The binder covers a patch of a bacterial DUF2589 domain-containing protein where strands, loops and a stretch of helix present a mix of aromatic, polar and charged side chains.

Target sequence: MLTLENCIIKKYWPKDDKGEEDEIIRQLVIQAEAALESSSQVSELYNNMVRGLVQILFLDSLTGEEFMLPAATIKPFNIKQKKVKLSGGDENDYVKSEYAALTIVTKIPDTNGGAMLADLYQFFNIPIQMTVKELNLFSNTHPTPERSSQQPSQEIDE

The starting design, a 93-residue minibinder: STVEDLLRKAKENPTPLQLGTIPVRAKKGGKKEPHNVYIQQRQVAPGKVRVNLLLVPADKFIGQADDAKHFIVPIDDEAEIKRRVDEFIKEVQ

Predicted starting complex, target first:
């Protein structure tokens, strides 16, 4: 299980592909930036990419709300650097921050795909936590992307 | 004002709401193209909302924003929300 504490979803869009019987398979493409704090996070991210299908959980740490991709693929990715200015310092004061530029692909359900896209709006262009874990093949519910709190311990407002 | 009414409607529904369409030059040397401006508000704490502003080419899905900003303000500070919206529009043109 890999948790990346500081991520942002930069873009997402539906994409149609053809299945084996010429049916349209609707996929969701998500482009995200995930801040990397250690080399072990890079290695774990690569291992999860090689696994193929994984579960991905997005968490809004301010509200405690979650959005799960029950079966997603992490595409090959690049590690990039960006400069972050330090507040209150000289104009040349900055630190280099490493991040993974990720492309994540998941299937849009044939039913309630509109609800999936609407729920994803809640996590777009904001700071989020991303957790990648093994696909749970023995879940007793058919996994659907949903917005829920995995742990209701941070319910501040009703 | 129509903008003030839209800002109030955005408080009632977390779905992004279109505020308007403005001409924007997305490429250096290119012509200005129509872009939709969206606002999304979501309560994140008692009396506070996170506001998400999106600039999206008019022919693209909302998740393909060319520019975006977010900030947290008191929910009833409509003047600050409007000021931030006006500032965002000015910055992206």
């Amino acid at each position: 299980m890999l948790t990346l504490e500081n991520c942002i979803i930069k873009k997402y869009w539906p994409k149609d592909d053809k299945g084996e019987e010429d049916e349209i398979i609707r996929q969701l493409v998500i482009q995200a930036e995930a801040a990397l704090e250690s080399s072990s996070q890079v290695s774990e991210l690569y291992n999860n990419m090689v696994r193929g299908l994984v579960q991905i959980l997005f968490l809004d740490s301010l509200t405690g709300e979650e959005f799960m991709l029950p079966a997603a693929t992490i595409k090959p990715f690049n590690i990039k650097q960006k400069k972050v200015k330090l507040s209150g310092g000289d104009e040349n004061d900055y630190v280099k921050s490493e991040y993974a530029a990720l492309t994540i692909v998941t299937k849009i359900p044939d039913t309630n795909g509109g609800a999936m896209l609407a729920d994803l709006y809640q996590f777009f262009n904001i700071p989020i936590q991303m957790t990648v874990k093994e696909l749970n093949l023995f879940s007793n519910t058919h996994p659907t992307p949903e917005r829920s709190s995995q742990q209701p311990s941070q319910e501040i407002d009703e | 004002s129509t903008v003030e009414d839209l800002l109030r409607k955005a408080k009632e529904n977390p779905t992004p709401l279109q505020l308007g369409t403005i001409p924007v030059r997305a490429k250096k040397g290119g012509k200005k193209e129509p872009h939709n401006v969206y606002i999304q508000q979501r309560q994140v704490a008692p009396g506070k909302v996170r506001v998400n502003l999106l600039l999206v080419p008019a022919d693209k899905f909302i998740g393909q924003a060319d520019d975006a900003k977010h900030f947290i303000v008191p929910i009833d500070d409509e003047a600050e929300i409007k000021r931030r919206v006006d500032e965002f529009i000015k910055e992206v043109q």

All structures and changes in binding here come from computation, not experiment. Each mutant is built on the running best and compared with it. Mutated residues are always the binder's, and the partners they touch are the target's.

## Positions 54 and 62

Strand residue Leu54 rests on the target's Phe124, and loop residue Ile62 on Tyr121. What happens with Leu54 to Ile and Ile62 to Lys?

The mutant is predicted to bind far more weakly, with no reliable placement on the target. Branching nearer the backbone at 54, or a charge at 62, may spoil the fit against these rings.

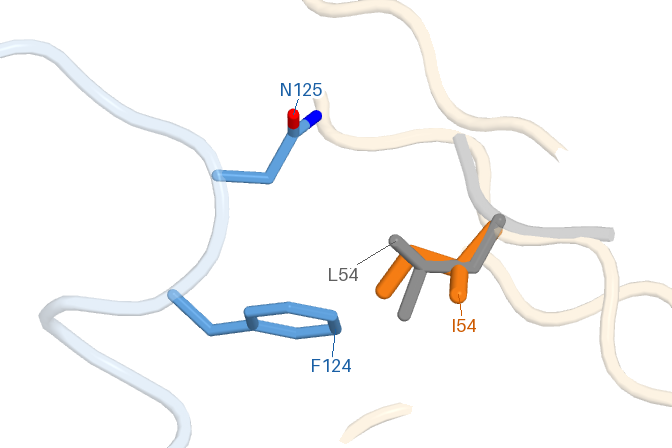
Leu54 to Ile, overlaid on the earlier pose near Phe124 and Asn125, with the old side chain gray, the new one orange and target residues blue. The close-ups each come from a single predicted structure, whose polar contacts are dashed; a bond that most other predictions lack is treated as absent in the text.

## Positions 61 and 63

In the same loop, Phe61 nestles among the target's Tyr12, Trp13, Pro14 and Tyr121, while Gly63 makes a backbone-to-backbone hydrogen bond with Tyr12. How do Phe61 to Arg and Gly63 to Met fare?

Predicted binding is weaker, and the pose is uncertain. Arginine plausibly suits this nonpolar hollow poorly, though methionine could also disturb the loop.

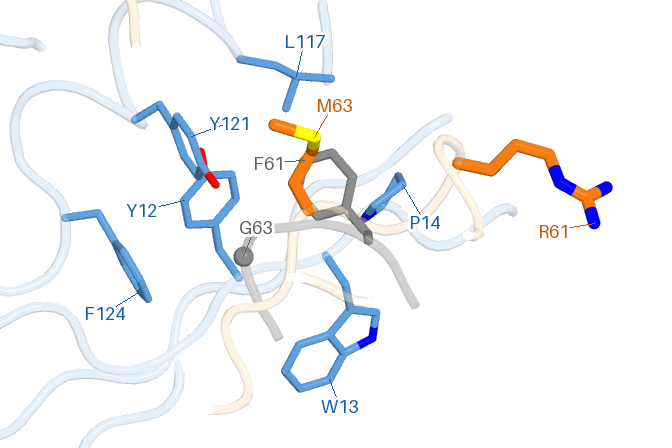
Phe61 to Arg and Gly63 to Met, near Tyr12, Trp13, Pro14 and Tyr121.

## Positions 40 and 65

Gln40, on a strand, hydrogen-bonds to the backbone of the target's Tyr121, and loop residue Ala65 touches Phe124. What follows from Gln40 to Asn and Ala65 to Phe?

Much weaker binding is predicted, without a dependable pose. The shorter asparagine may not reach the backbone, or phenylalanine may be too bulky.

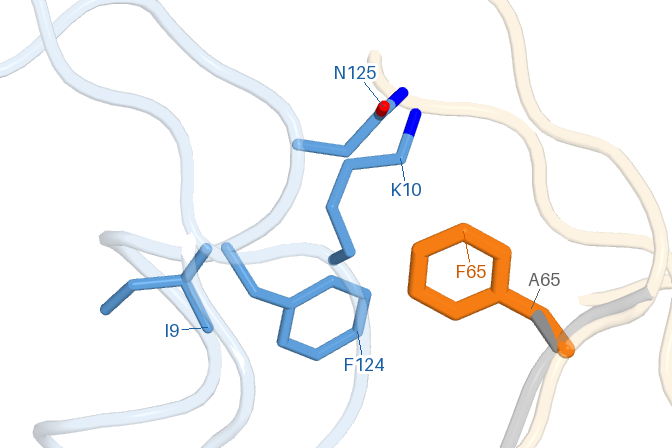
Ala65 to Phe, near Lys10, Phe124 and Asn125.

## Positions 64 and 68

Loop residue Gln64 lies against the target's Trp13, and strand residue Ala68 against Asn125. What do Gln64 to Tyr and Ala68 to Gln do?

This mutant is predicted to bind more weakly. Its placement is too doubtful to read contacts from, but both side chains grow, so crowding is possible.

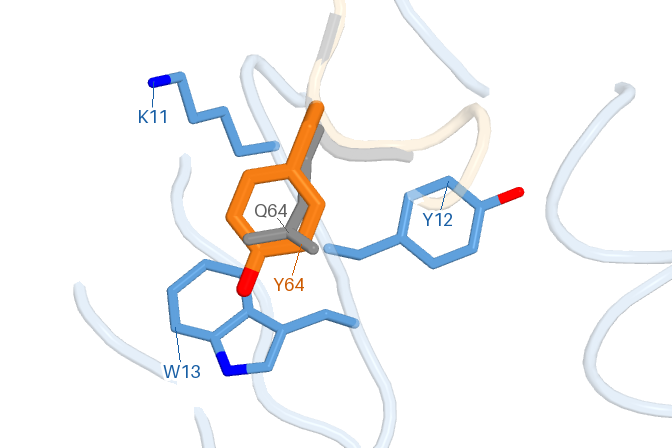
Gln64 to Tyr, near Lys11, Tyr12 and Trp13.

## Histidine and methionine at 64 and 68

Gln64 and Ala68 still meet the target's Trp13 and Asn125. What about Gln64 to His with Ala68 to Met?

Predicted binding falls sharply, and no trustworthy pose emerges. Again a ring at 64 accompanies a longer side chain at 68, and either could be responsible.

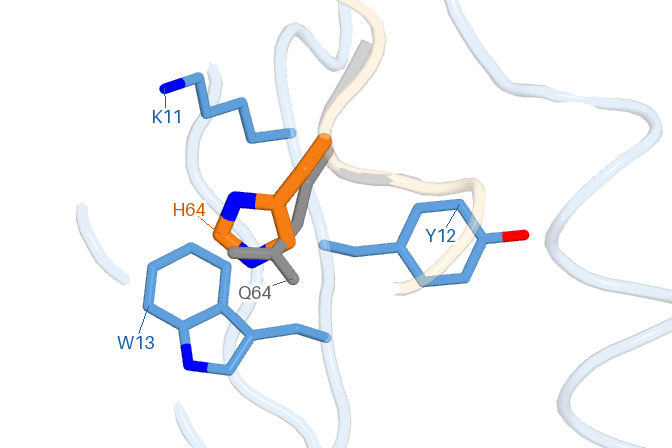
Gln64 to His, near Lys11, Tyr12 and Trp13.

## Positions 2 and 16

Thr2, in a helix, has no lasting target contact, while loop residue Pro16 touches Tyr121. What comes of Thr2 to Val and Pro16 to Ala?

The mutant is predicted to bind about as tightly as the running best, and is not kept. Neither new residue holds a contact, while the binder's Leu54 picks up the target's Asn125. The proline's contact seems dispensable.

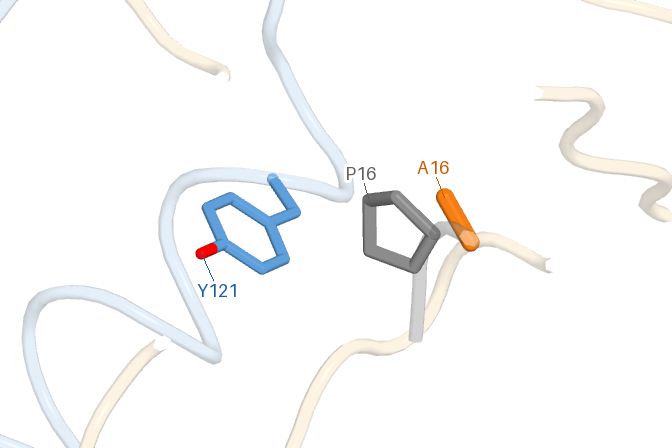
Pro16 to Ala, beside Tyr121.

## Tryptophan and histidine at 64 and 68

With Gln64 on the target's Trp13 and Ala68 on Asn125, how do Gln64 to Trp and Ala68 to His compare?

The prediction is far weaker binding, with an unresolved pose. An aromatic at 64 might in principle stack on Trp13, but none has helped alongside a larger residue at 68.

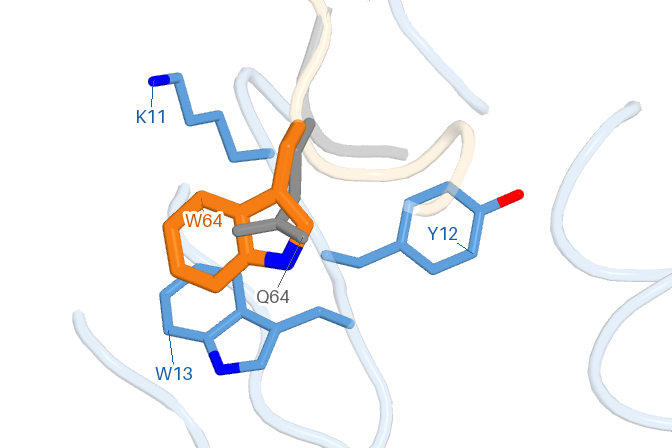
Gln64 to Trp, overlaid on the earlier pose near Lys11, Tyr12 and Trp13.

## Positions 44 and 61

Strand residue Val44 touches the target's Thr63, and Phe61 sits among Tyr12, Trp13, Pro14 and Tyr121. What is the effect of Val44 to Met and Phe61 to Ile?

The pair is predicted to bind more weakly. Met44 meets the target's Leu62 instead, and Ile61 retains only Tyr12. The binder's Arg42 also loses its hydrogen bond to Gln122 and gains one to Thr63. Isoleucine probably fills the hollow less well than a flat ring.

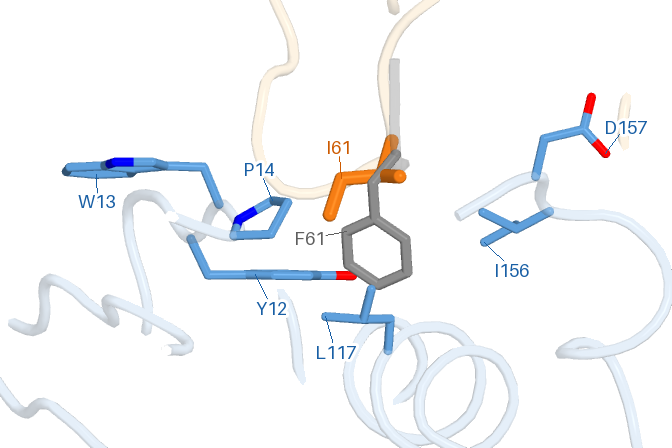
Phe61 to Ile near Tyr12, Trp13, Pro14 and Leu117, with the old binder overlaid on the new pose.

## Positions 44 and 63

Val44 contacts the target's Thr63, and the binder's Gly63 bonds to the backbone of Tyr12. Where do Val44 to Leu and Gly63 to Met lead?

They lead to much weaker predicted binding and no credible pose. Both mutants carrying Met63 have lost ground, hinting that the loop needs glycine's flexibility, although neither isolates that mutation.

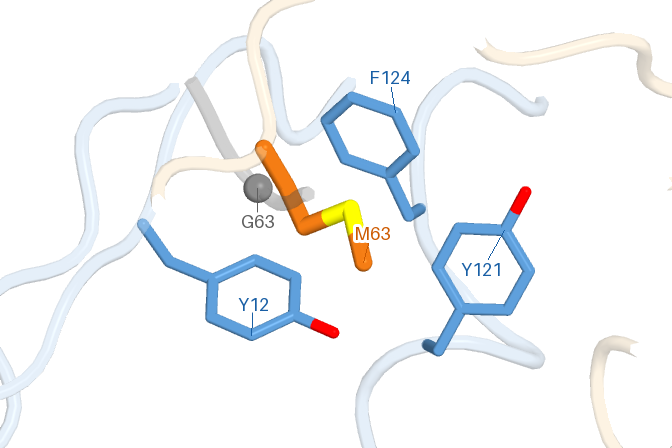
Gly63 to Met, near Tyr12, Tyr121 and Phe124.

## Positions 44 and 68

Val44 and Ala68 touch the target's Thr63 and Asn125, respectively. What if Val44 to Ala is combined with Ala68 to Val?

Binding is predicted to be far weaker, and the placement is unreliable. Alanine may leave a gap at 44, or valine may fit awkwardly beside Asn125.

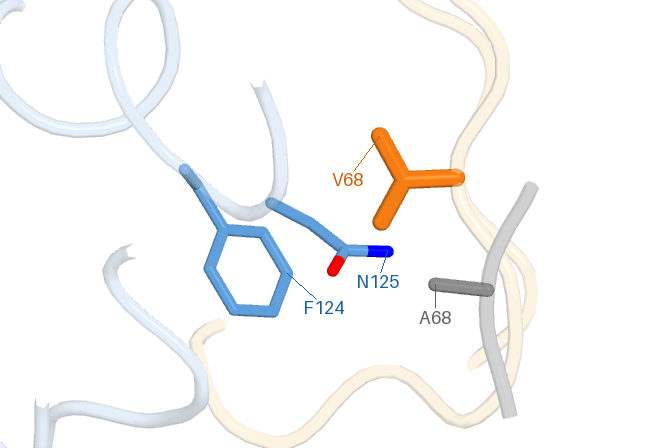
Ala68 to Val, near Phe124 and Asn125.

## Positions 15 and 19

Loop residue Thr15 only grazes the target's Gln122, and nearby Leu19 has no persistent partner. How does the binder respond to Thr15 to Ser and Leu19 to Arg?

It is predicted to bind more tightly and becomes the running best, carrying both mutations forward. Neither new residue steadily touches the target, so the effect is probably indirect. The binder's Leu17 replaces Pro16 against Tyr121, Asn52 reaches Ile126, and Asp66 forms a salt bridge with Lys11, while Val44 and Ala65 lose their contacts.

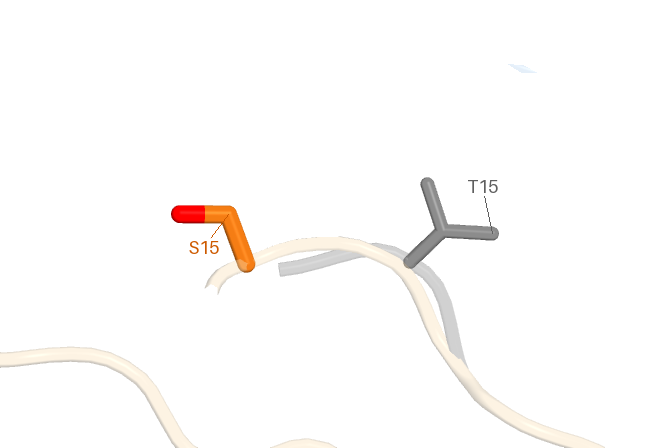
Thr15 to Ser, with the old binder overlaid on the new pose and no target residue near enough to draw.

## Positions 2 and 42

Thr2 remains off the interface. Strand residue Arg42 now forms salt bridges with the target's Asp60 and Glu65, touches Thr63 and hydrogen-bonds to Gln122. What results from Thr2 to Ile and Arg42 to Lys?

Tighter binding is predicted, and both mutations join the running best. Ile2 has no steady partner. Lys42 keeps Glu65 and Gln122, loses Asp60 and Thr63, and lies near the like-charged Arg147. The binder's Val44 regains Thr63, and Arg19 and Leu54 meet Tyr121, though Asp66 releases Lys11. Slimmer lysine may let its neighbors settle, but the contacts do not clearly explain the gain.

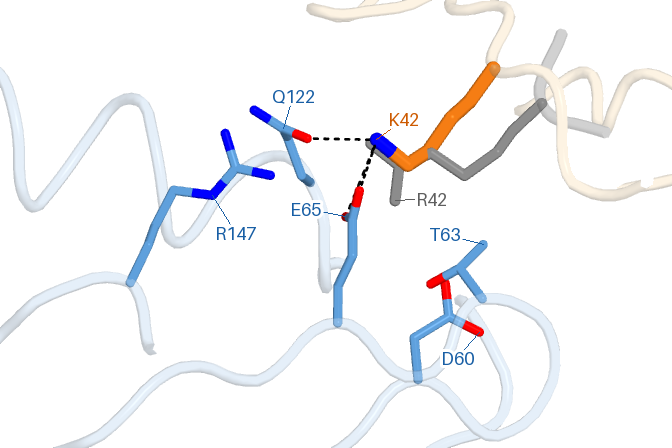
Arg42 to Lys, near Asp60, Thr63, Glu65, Gln122 and Arg147.

## Positions 40 and 61

Gln40 leans on the target's Tyr121, and Phe61 now contacts Tyr12, Trp13, Pro14 and Leu117. What do Gln40 to His and Phe61 to Trp bring?

This mutant is predicted to bind more weakly. His40 still meets Tyr121, but Trp61 keeps only Pro14 and Leu117. The larger ring may not seat properly in the hollow.

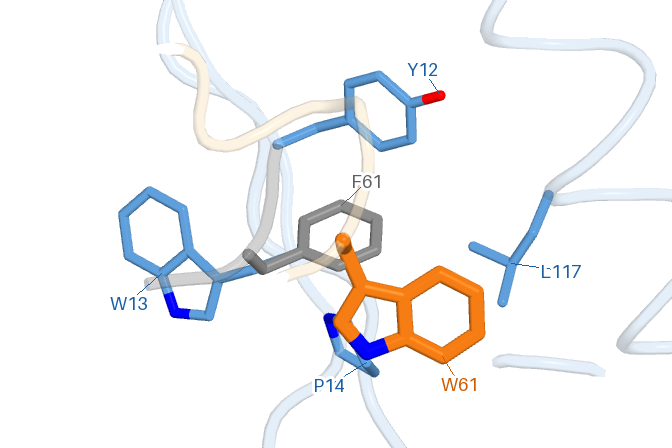
Phe61 to Trp, near Tyr12, Trp13, Pro14 and Leu117.

## Positions 62 and 68

Ile62 rests on the target's Tyr121, and Ala68 on Asn125. How do Ile62 to Pro and Ala68 to Ser turn out?

Predicted binding weakens greatly. Ser68 hydrogen-bonds to Asn125, but Pro62 merely skims Tyr121 and Phe124, and the binder's Phe61 loses Trp13. Proline likely distorts the loop while giving up isoleucine's nonpolar contact.

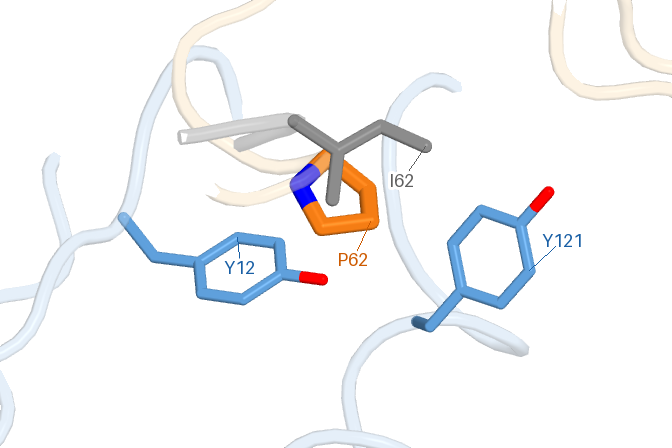
Ile62 to Pro, near Tyr12 and Tyr121.

## Positions 21 and 70

Loop residue Thr21 has no regular target contact. Strand residue His70 hydrogen-bonds to the backbone of the target's Asn125 and touches Pro127. What changes with Thr21 to Ala and His70 to Leu?

The mutant is predicted to bind more tightly, so it takes over as the running best with both mutations. Ala21 stays off the interface, and Leu70 trades histidine's contacts for Ile126. The binder's Pro16 returns to Tyr121, while Ala68 leaves Asn125. Nonpolar contact with Ile126 may be worth more than the hydrogen bond, though Ala21 could contribute.

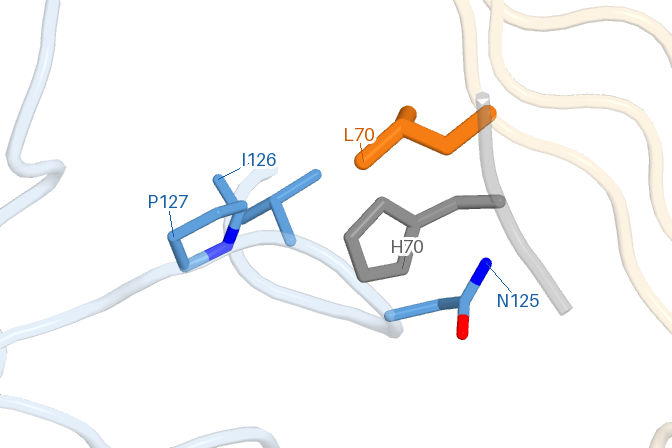
His70 to Leu, near Asn125, Ile126 and Pro127.

## Positions 16 and 63

Pro16 touches the target's Tyr121, and Gly63 keeps its backbone bond to Tyr12. What happens after Pro16 to Phe and Gly63 to Ile?

Far weaker binding is predicted. Phe16 finds no stable partner. Ile63 preserves the backbone bond and presses on Tyr12, Tyr121 and Phe124, but the binder's Gln40 and Asn52 lose hydrogen bonds to Tyr121 and Asn125. Like methionine, isoleucine here may strain the loop or displace neighboring contacts.

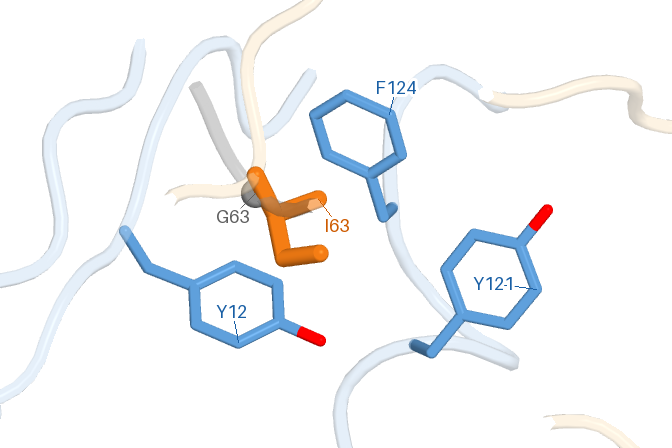
Gly63 to Ile, near Tyr12, Tyr121 and Phe124.

## Positions 19 and 61

Arg19 currently has no steady partner, while Phe61 lies among the target's Tyr12, Trp13, Pro14 and Leu117. What about Arg19 to Asn and Phe61 to Glu?

The mutant is predicted to bind much more weakly. Asn19 makes no lasting contact, Glu61 only brushes Pro14, and the binder's Gln40 loses its bond to the Tyr121 backbone. A carboxylate is probably a poor match for this nonpolar hollow.

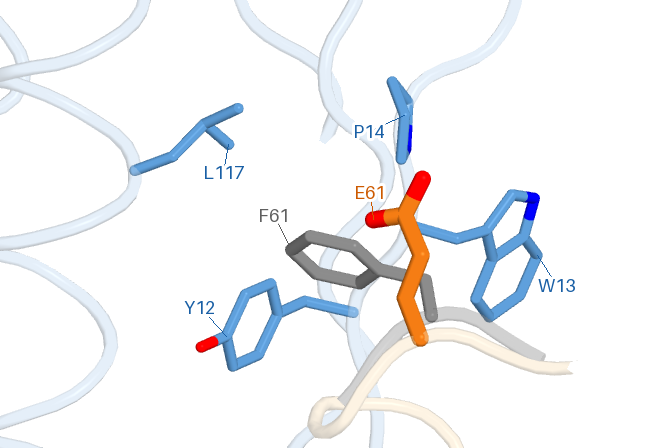
Phe61 to Glu, near Tyr12, Trp13, Pro14 and Leu117.

## What the target wants

The best design carries Thr2 to Ile, Thr15 to Ser, Leu19 to Arg, Thr21 to Ala, Arg42 to Lys and His70 to Leu. It is predicted to bind far more tightly than the starting design, with a confidently modelled interface.

Final sequence: SIVEDLLRKAKENPSPLQRGAIPVRAKKGGKKEPHNVYIQQKQVAPGKVRVNLLLVPADKFIGQADDAKLFIVPIDDEAEIKRRVDEFIKEVQ

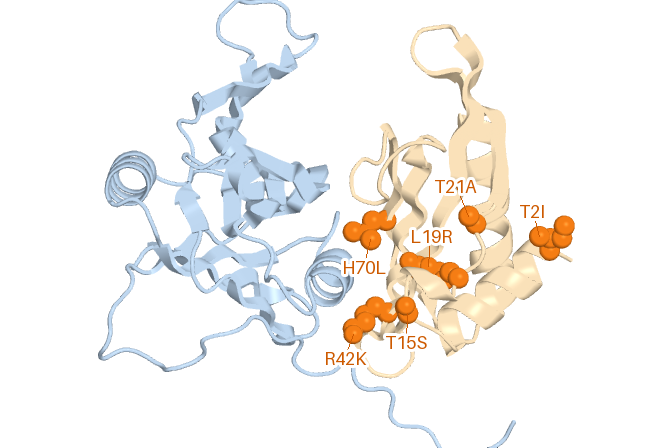
The whole final complex, with the target pale blue, the binder pale orange and side chains that differ from the start as orange spheres.

Because mutations came in pairs, preferences at single positions are inferences. The predictions favor an intact binder loop: Phe61 in the hollow formed by the target's Tyr12, Trp13, Pro14 and Leu117, nonpolar Ile62 on Tyr121, Gly63 bonded to the Tyr12 backbone, Gln64 on Trp13 and small Ala65 on Phe124.

On the binder's strands, they favor nonpolar Leu54 against Tyr121 and Phe124, Val44 against Leu62 and Thr63, and Leu70 against Ile126. Gln40 and Asn52 supply hydrogen bonds to the target backbone at Tyr121 and Phe124. Positive Lys42 pairs with the target's Glu65, and the binder's Arg50, never varied, pairs with Asp60.

The predictions argue against a charge or a differently sized side chain at binder position 61, lysine or proline at 62, bulk at 63, rings at 64 and larger residues at 68. Positions with little direct contact, such as 15 and 19, are worth varying, since they may change how the rest of the binder settles.